# Fitting an antibody to the loops of an ASCH domain

The surface this antibody covers is made mostly of loops. It includes the target's N-terminal stretch, a segment carrying arginines and a histidine, an acidic patch, and a tyrosine-containing loop just beyond a helix. The target is an ASCH domain-containing protein, and the binder is an Fv, a pair of heavy and light variable domains.

Target sequence: MKNLPKMGFHESVVPQVFDGKISTWRLRDHNFKNGDIVAFENSQTEEIFGFGEMTNVTTTTVGQIDLKDKSHYKTYKTRQELIDAFKRHYPAYEITEDTPVFAYTYKFKKEL

Starting antibody: VH: EVQLVQSGAEVKKPGESLKISCKGSGYTSTFYYISWVRQMPGKGLEWMGFIYTHNGETNYAPSFQGQVTISADKSISTAYLQWSSLKASDTAMYYCARLRDKSDLLVMTSWGQGTLVTVSS VL: DIQMTQSPSSLSASVGDRVTITCRASQSIQRALAWYQQKPGKAPKLLIYAASTLHSGVPSRFSGSGSGTDFTLTISSLQPEDFATYYCQQSLSYPYTFGQGTKVEIK

A model of the two together, with the target as the first chain:
Amino acid sequence: MKNLPKMGFHESVVPQVFDGKISTWRLRDHNFKNGDIVAFENSQTEEIFGFGEMTNVTTTTVGQIDLKDKSHYKTYKTRQELIDAFKRHYPAYEITEDTPVFAYTYKFKKEL
Amino acid sequence: EVQLVQSGAEVKKPGESLKISCKGSGYTSTFYYISWVRQMPGKGLEWMGFIYTHNGETNYAPSFQGQVTISADKSISTAYLQWSSLKASDTAMYYCARLRDKSDLLVMTSWGQGTLVTVSS
Amino acid sequence: DIQMTQSPSSLSASVGDRVTITCRASQSIQRALAWYQQKPGKAPKLLIYAASTLHSGVPSRFSGSGSGTDFTLTISSLQPEDFATYYCQQSLSYPYTFGQGTKVEIK
């Protein structure tokens, strides 16, 4: 699928997708809609490792994210831990509790 | 990394139409955003706009809105920049660049070699 | 539109010099700033994104700093291949405007 939209995952996160991560939090609007098929890319190798069908697209803020949301796979003990993780993943952005977040939920498939 | 190869130099007269191309090679499945950049002789870089190859949506810098058309043909991994009626002021080098998502920031990581367009009145 | 202003417009330097180029945005762009190098007759090439992150393959003598509206590109020890024109670009929101460029010439 040469022209599918793509979504990048850090190489350390890729195993989480195979182990049950079904949501991702982003700071830029990727313009996905429910039902979109998105190719999932390892951001370091550029390898397509699978595909996600978007099942829910919502917005929230860093302050309103549920720290224990298991759909995200990685959970956090404190809001500051979450903020620090966002800063590591998104170094160009100023991160506060009011920072908007695009939450994408998907069904993962290795192959279409 | 994806290589972008642009069509050859063009010499045109005012009022003529023109369509130049930017073809991706290698792993062209990464063809998500393509941007066009103008550089007039002896001048700096000007961002013209981009196209989302996923759905064909375009975004133009205000000064280029209505002046050019950005398009793509996904089946051959090619983006285009098009004028319906060239002006002498369109004389410039035109670059295409692949925008990559780097930590939710769109960055021009790969550039085509440029297409020189000369429009003489 | 966000205006990007570089300073200086040009400079002369010798191999081995520490070179500093500045870029100012007309409003906060957080750290969403990229730096590009362009040699005559060549396409630009990405050096730095997110204000301070080196792109893959870029020598460590290049560094970037700043946030908000004021940014700096530094070349710690200028090499012969570094004589070029440098552009900043904001990448927070379109239109993704460039600075006017800074030409670094051999003294």

Every structure and binding effect described here is computed, not measured. Antibody residues carry H: for the heavy chain or L: for the light, and are numbered sequentially along each chain; residues without a prefix belong to the target. Each step makes a mutation in the best design so far, which we call the template.

## CDR-H3 and CDR-L1 at the target's loops

H:Leu106, in the heavy chain's third binding loop (CDR-H3), rests against the target's Arg28. What does H:Leu106 to Val do to the interaction? It is predicted to loosen it greatly, so the template stays. The variant has no dependable modelled position on the target. Valine is shorter and branches closer to the backbone, so it may fail to reach the arginine.

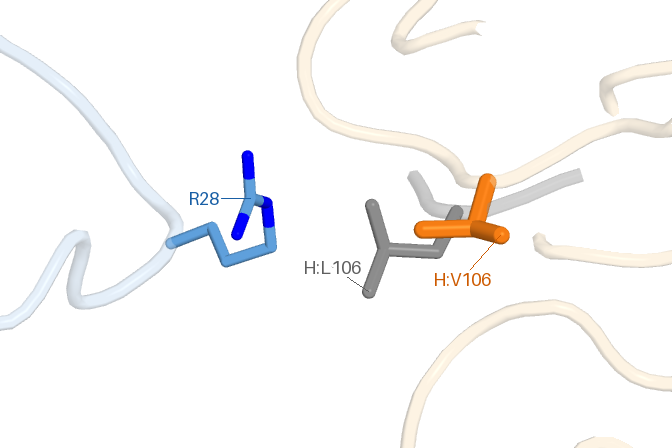
H:Leu106 to Val beside Arg28, with the old side chain in gray, the new one in orange and the target in blue. Only one of the repeated predictions is pictured each time, with dashes for its possible hydrogen bonds; the discussion ignores those that don't recur across predictions.

H:Asp101 forms a salt bridge with that same Arg28. How does H:Asp101 to Asn compare with the template? It is expected to underperform by a wide margin and is dropped. The modelled complex is too uncertain to read, but asparagine keeps roughly aspartate's shape without its charge, which points to the salt bridge as the missing piece.

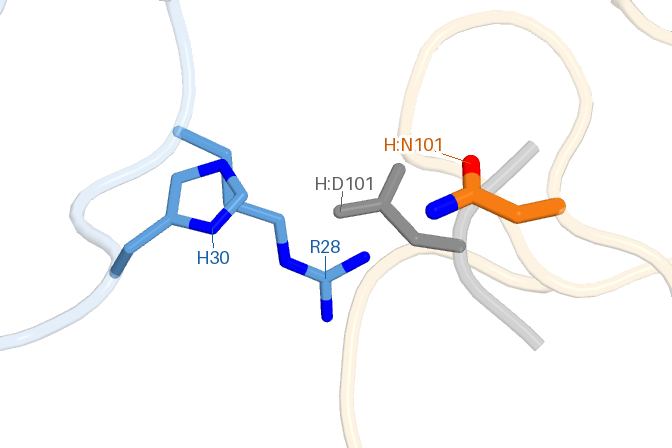
H:Asp101 to Asn, with the target's Arg28 and His30.

In CDR-L1, L:Arg31 hydrogen-bonds to the backbone of Pro91 and Tyr93, and lies against Ala92, with which it shares a backbone-to-backbone hydrogen bond. Is binding preserved with L:Arg31 to Ile? No, predicted binding is sharply reduced, and arginine stays. No reliable bound structure emerges. Isoleucine's side chain cannot form hydrogen bonds, and its bulk near the backbone may crowd this close approach.

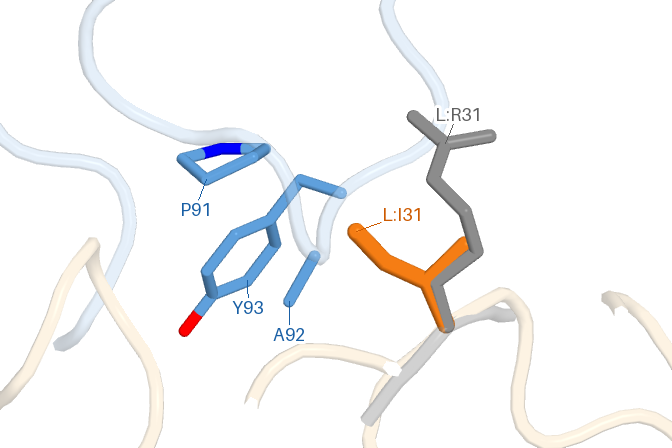
L:Arg31 to Ile, laid onto the earlier design's pose beside Pro91, Ala92 and Tyr93.

H:Asp104 nestles among Arg26, Arg28, Tyr90 and Tyr93. It hydrogen-bonds to His30 and the backbone of Leu27 and Arg28, while its own backbone bonds to Tyr93. If we introduce H:Asp104 to Glu, does binding go down? No, predicted binding goes up, and this variant becomes the template.

Glutamate keeps those contacts, settles against His30 and adds a salt bridge to Arg26, probably because its extra methylene carries the charge within reach. Elsewhere, H:Thr30 meets Asn3 and H:Tyr52 meets Asn31, while H:Arg98 loses its salt bridge to Glu46 and H:Ser103 lets go of His89 and Tyr90.

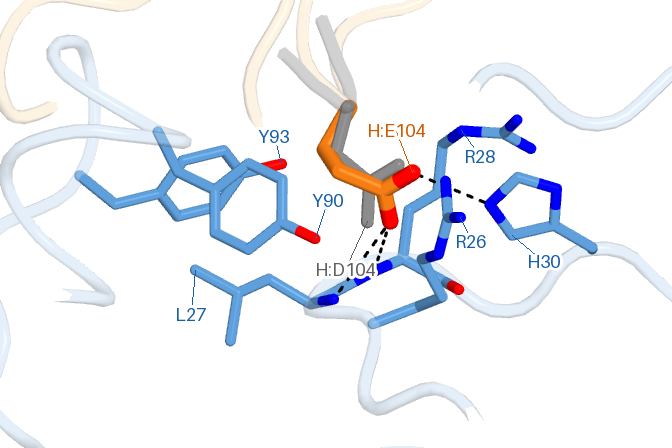
H:Asp104 to Glu among Arg26, Leu27, Arg28, His30, Tyr90 and Tyr93.

Back at the aspartate that pairs with Arg28, does H:Asp101 to Phe leave the target bound more firmly? No, far less firmly in the prediction, so aspartate remains. The variant cannot be placed with any certainty. An aromatic ring can stack on arginine, but phenylalanine, like asparagine, lacks the negative charge this position seems to need.

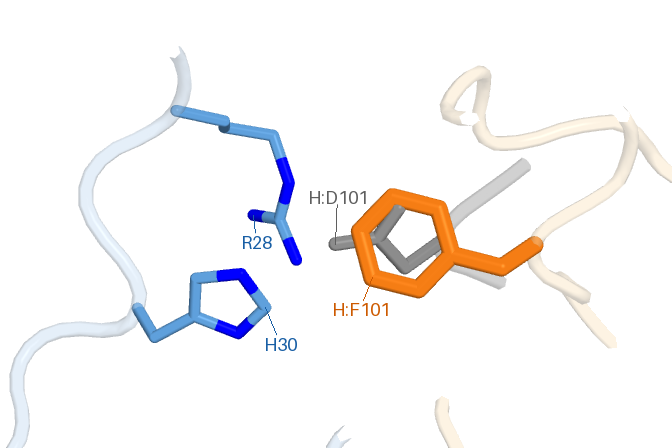
H:Asp101 to Phe, shown with Arg28 and His30.

## CDR-H1 and the N-terminus

H:Thr28 has no consistent contact with the target. What does H:Thr28 to His do to the interaction? Nothing notable: the computed interaction holds, and the template is unchanged. Histidine reaches Lys2, but H:Thr30 loses touch with Asn3, so the gain and loss may cancel.

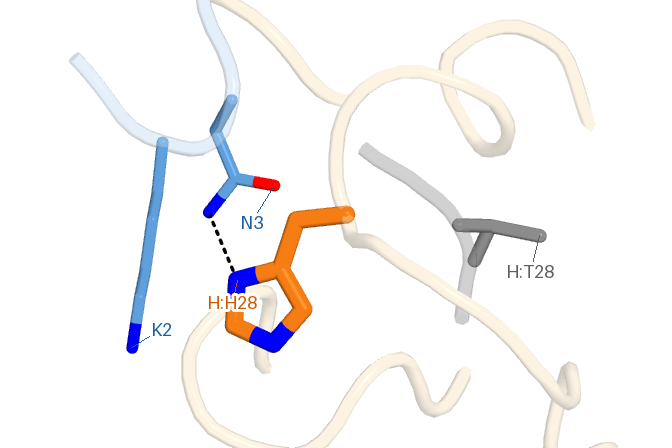
H:Thr28 to His near the target's Lys2 and Asn3.

## Around Arg28 and the Pro91–Glu94 loop

L:Gln30 lies against Tyr93 and Glu94 and hydrogen-bonds to the Glu94 backbone. How does L:Gln30 to Val measure up? It is predicted to fall far short of the template and is set aside. There is no trustworthy complex to inspect, but a short, nonpolar valine probably offers neither glutamine's reach nor its hydrogen bond.

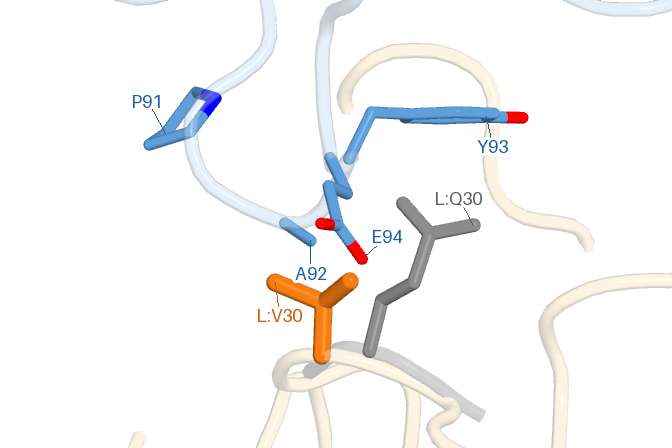
L:Gln30 to Val alongside Pro91, Ala92, Tyr93 and Glu94.

H:Leu106 still leans on Arg28. Is binding preserved with H:Leu106 to Gln? No, it is predicted to be much reduced, and leucine stays. How this variant would sit is unresolved. Glutamine has the length that valine lacks, so the result suggests that leucine's nonpolar surface matters too. Despite its charge, arginine has a hydrocarbon stem and flat faces that suit a greasy neighbor.

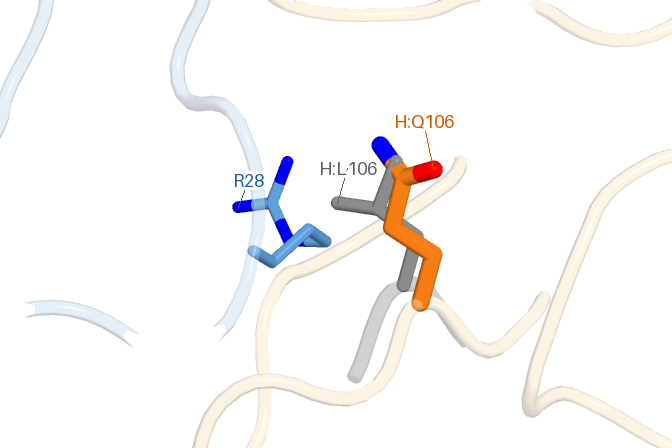
H:Leu106 to Gln next to Arg28.

In the current template, L:Arg31 touches Ala92 and keeps the hydrogen bond between their backbones. Does binding go down with L:Arg31 to Val? Yes, predicted binding drops steeply, and the mutation is discarded. Again the bound arrangement is uncertain. Valine and isoleucine both branch at the first side-chain carbon and both remove a charge, and either feature could be the trouble.

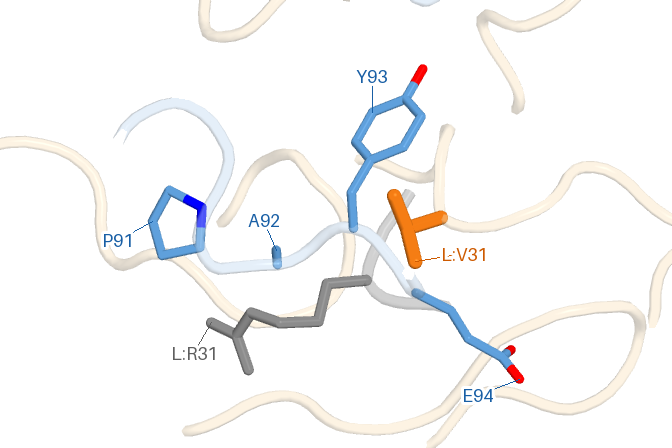
L:Arg31 to Val with the target's Pro91 through Glu94.

Next door, L:Ala32 only grazes Ala92. Does L:Ala32 to Lys leave the target bound more firmly? Yes, far more firmly by prediction, and the mutation joins H:Glu104 in the template.

Lysine lies against Ala92 and Tyr93, and L:Ala50 comes back into contact with Ala92. Meanwhile H:Leu105 and L:Gln30 draw away from Tyr93, and H:Tyr52 from Asn31. A long, flexible chain with a positive tip plausibly suits this spot, filling space that alanine leaves open beside an aromatic ring.

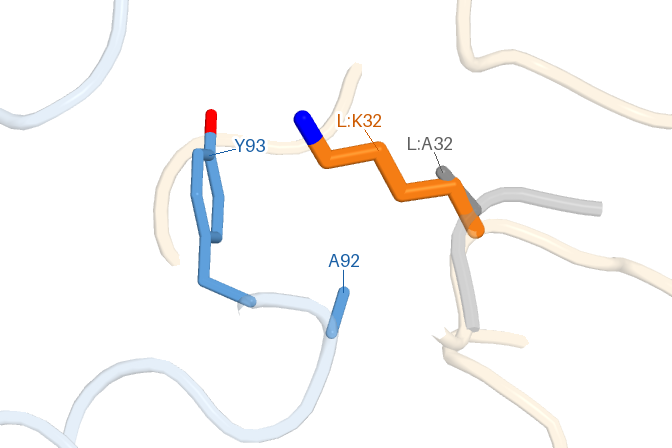
L:Ala32 to Lys beside Ala92 and Tyr93.

With that lysine resting on Ala92 and Tyr93, what does L:Lys32 to Leu do to the interaction? It loosens the modelled interaction, so lysine is kept. Leucine touches the same residues, but H:Glu104 no longer presses on Leu27, nor H:Leu105 on Ala92. Simply occupying the space seems insufficient; lysine's shape or charge may help CDR-H3 sit well too.

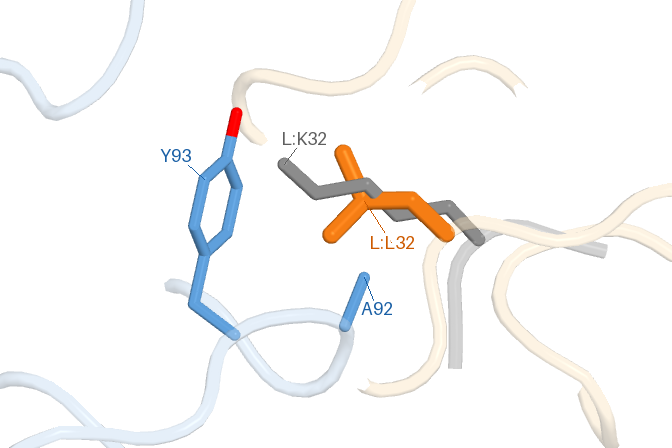
L:Lys32 to Leu, with Ala92 and Tyr93.

## The heavy chain along Asn3–Lys6

H:His54, in CDR-H2, sits against Pro5. How does H:His54 to Tyr compare with the template? It is expected to roughly match it, and histidine stays. Tyrosine makes the same contact, suggesting that either flat ring gives the proline an adequate surface.

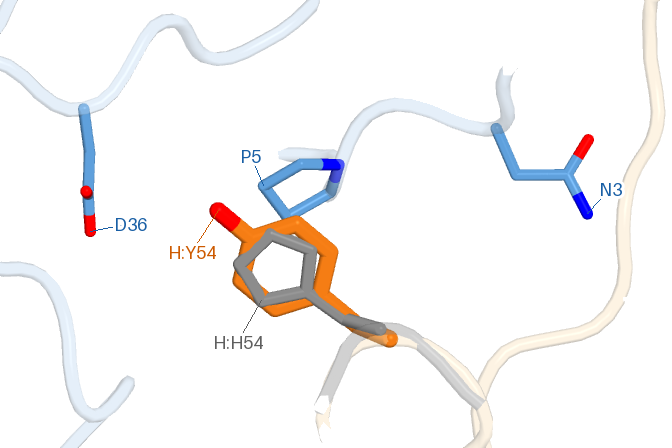
H:His54 to Tyr with Asn3, Pro5 and Asp36.

H:Phe31 just brushes Asn3. Is binding preserved with H:Phe31 to Thr? Yes, predicted binding is essentially preserved, and the template stands. Threonine hydrogen-bonds to Asn3 and the Leu4 backbone, touches Leu4 and Lys6, and bonds to Lys6 through its own backbone. New hydrogen bonds also link H:Thr28 to Glu46 and H:His54 to Asn3.

However, H:Tyr32 leaves Pro5 and H:Glu104 eases off Leu27. The contacts alone do not explain the tie, though exposed hydrogen bonds often gain little because they replace bonds to water.

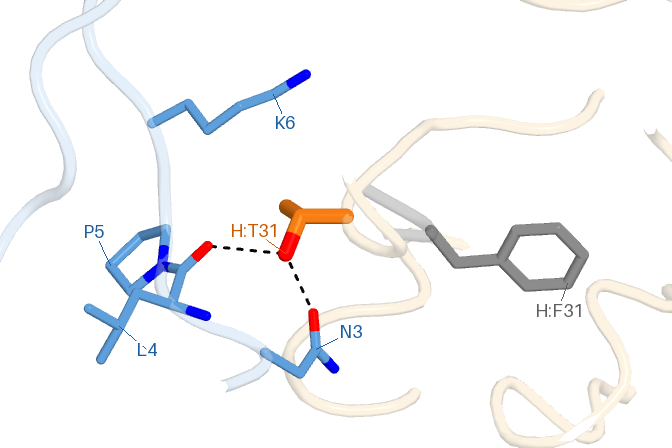
H:Phe31 to Thr along Asn3, Leu4, Pro5 and Lys6.

## CDR-H3 at Arg26 and Arg28

H:Glu104 holds its salt bridge to Arg26 amid Leu27, Arg28, His30, Tyr90 and Tyr93. If we introduce H:Glu104 to Gln, does binding go down? Yes, computed binding falls a long way, and glutamate is retained.

Glutamine keeps the hydrogen bonds but loses the salt bridge and the snug fit against His30. H:Tyr32 trades Pro5 for a hydrogen bond to Arg28, and H:Leu105 parts from Ala92. Aspartate has the charge and glutamine the length, but this pocket appears to favor having both.

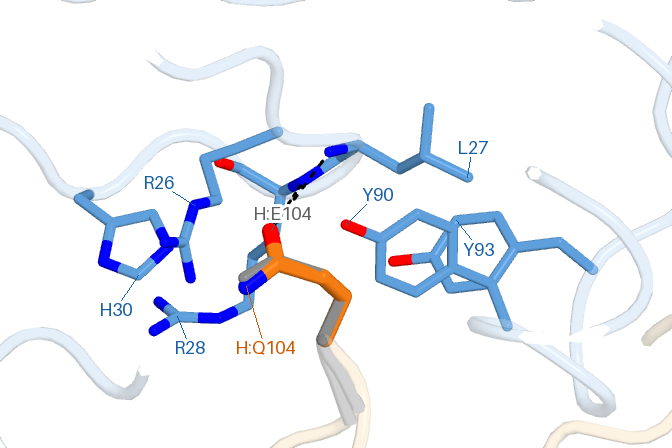
H:Glu104 to Gln among Arg26, Leu27, Arg28, His30, Tyr90 and Tyr93.

At the leucine that flanks Arg28, does H:Leu106 to Gly leave the target held more firmly? No, the predicted hold is much weaker, and the template keeps leucine. The variant yields no convincing complex. Glycine removes the side chain and may make the loop floppier; together with valine and glutamine, it suggests a need for a nonpolar group of leucine's reach.

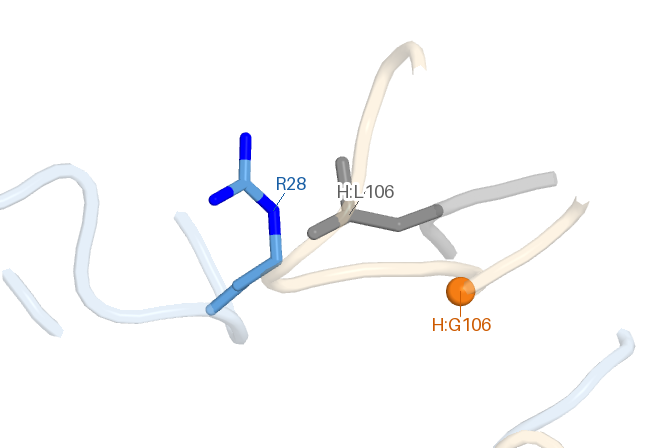
H:Leu106 to Gly, laid onto the earlier design's pose beside Arg28.

## Near Asn3 and the target's glutamates

H:Phe31 still makes only glancing contact with Asn3. What does H:Phe31 to Met do to the interaction? It changes little in the prediction and is not carried forward. Methionine finds no lasting partner on the target, and H:Tyr32 slips off Pro5. With phenylalanine, threonine and methionine faring alike, this side chain probably contributes little overall.

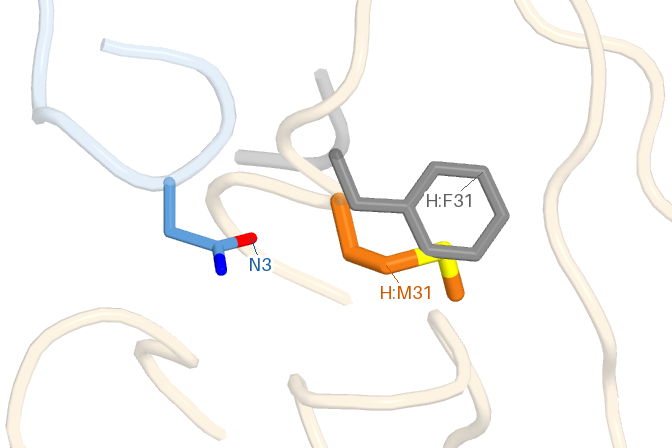
H:Phe31 to Met near Asn3.

L:Ser28 is only just in touch with Glu94. How does L:Ser28 to Asp fare against the template? It is predicted to underperform, so serine stays. The new carboxylate sits close to that of Glu94, and H:Arg100 also ends up near the similarly positive Lys6. Repulsion between like charges is the likely cost.

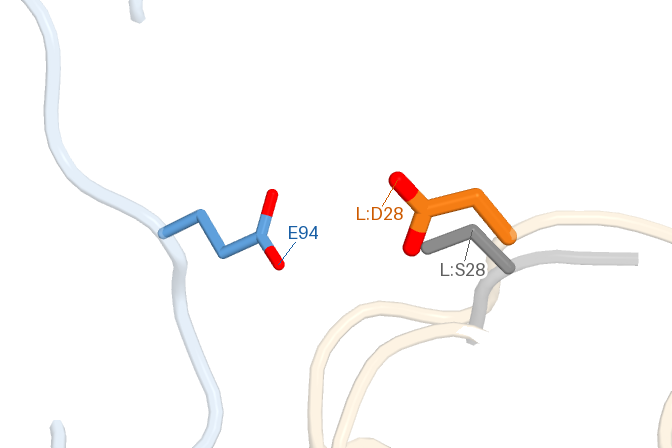
L:Ser28 to Asp beside Glu94.

H:Arg100 forms salt bridges with Glu41 and Glu46 and rests against the latter. Is binding preserved with H:Arg100 to Tyr? Yes, modelled binding is about the same, and the template is unchanged. Tyrosine hydrogen-bonds to Glu41 and still touches Glu46. H:His54 gains a hydrogen bond to the Asn3 backbone, while H:Glu104 sits less closely on Leu27. The new contacts may make up for the lost salt bridges.

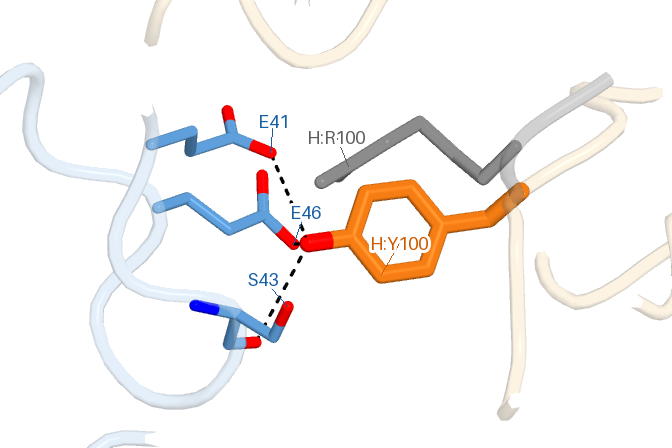
H:Arg100 to Tyr with Glu41, Ser43 and Glu46.

## The whole interface

The best design carries H:Asp104 to Glu and L:Ala32 to Lys. It is predicted to bind far better than the starting antibody, and its interface is modelled with confidence.

Its sequence: VH: EVQLVQSGAEVKKPGESLKISCKGSGYTSTFYYISWVRQMPGKGLEWMGFIYTHNGETNYAPSFQGQVTISADKSISTAYLQWSSLKASDTAMYYCARLRDKSELLVMTSWGQGTLVTVSS VL: DIQMTQSPSSLSASVGDRVTITCRASQSIQRKLAWYQQKPGKAPKLLIYAASTLHSGVPSRFSGSGSGTDFTLTISSLQPEDFATYYCQQSLSYPYTFGQGTKVEIK

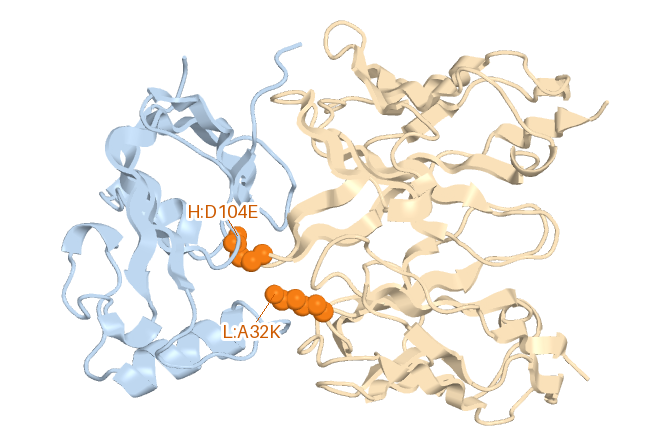
The final complex, with the target in pale blue, the antibody in pale orange and the changed side chains, H:Glu104 and L:Lys32, as orange spheres.

The predictions favor a binder anchored on the target's arginines by CDR-H3. H:Glu104 appears to supply both the length and the negative charge to pair with Arg26, while Arg28 is best served by the acid of H:Asp101 and the nonpolar bulk of H:Leu106. Along the Pro91–Glu94 loop, they favor long side chains with polar or positive tips: L:Gln30, L:Arg31 and L:Lys32.

There is more freedom near the target's N-terminus and acidic patch. H:Thr28, H:Phe31, H:His54 and H:Arg100 all tolerate the replacements tried, though none improves predicted binding, even when hydrogen bonds are added.

The predictions argue against neutralizing H:Asp101 or H:Glu104, shrinking H:Leu106 or making it polar, putting branched hydrophobic residues at light-chain positions 30 to 32, and placing an acid beside the target's Glu94.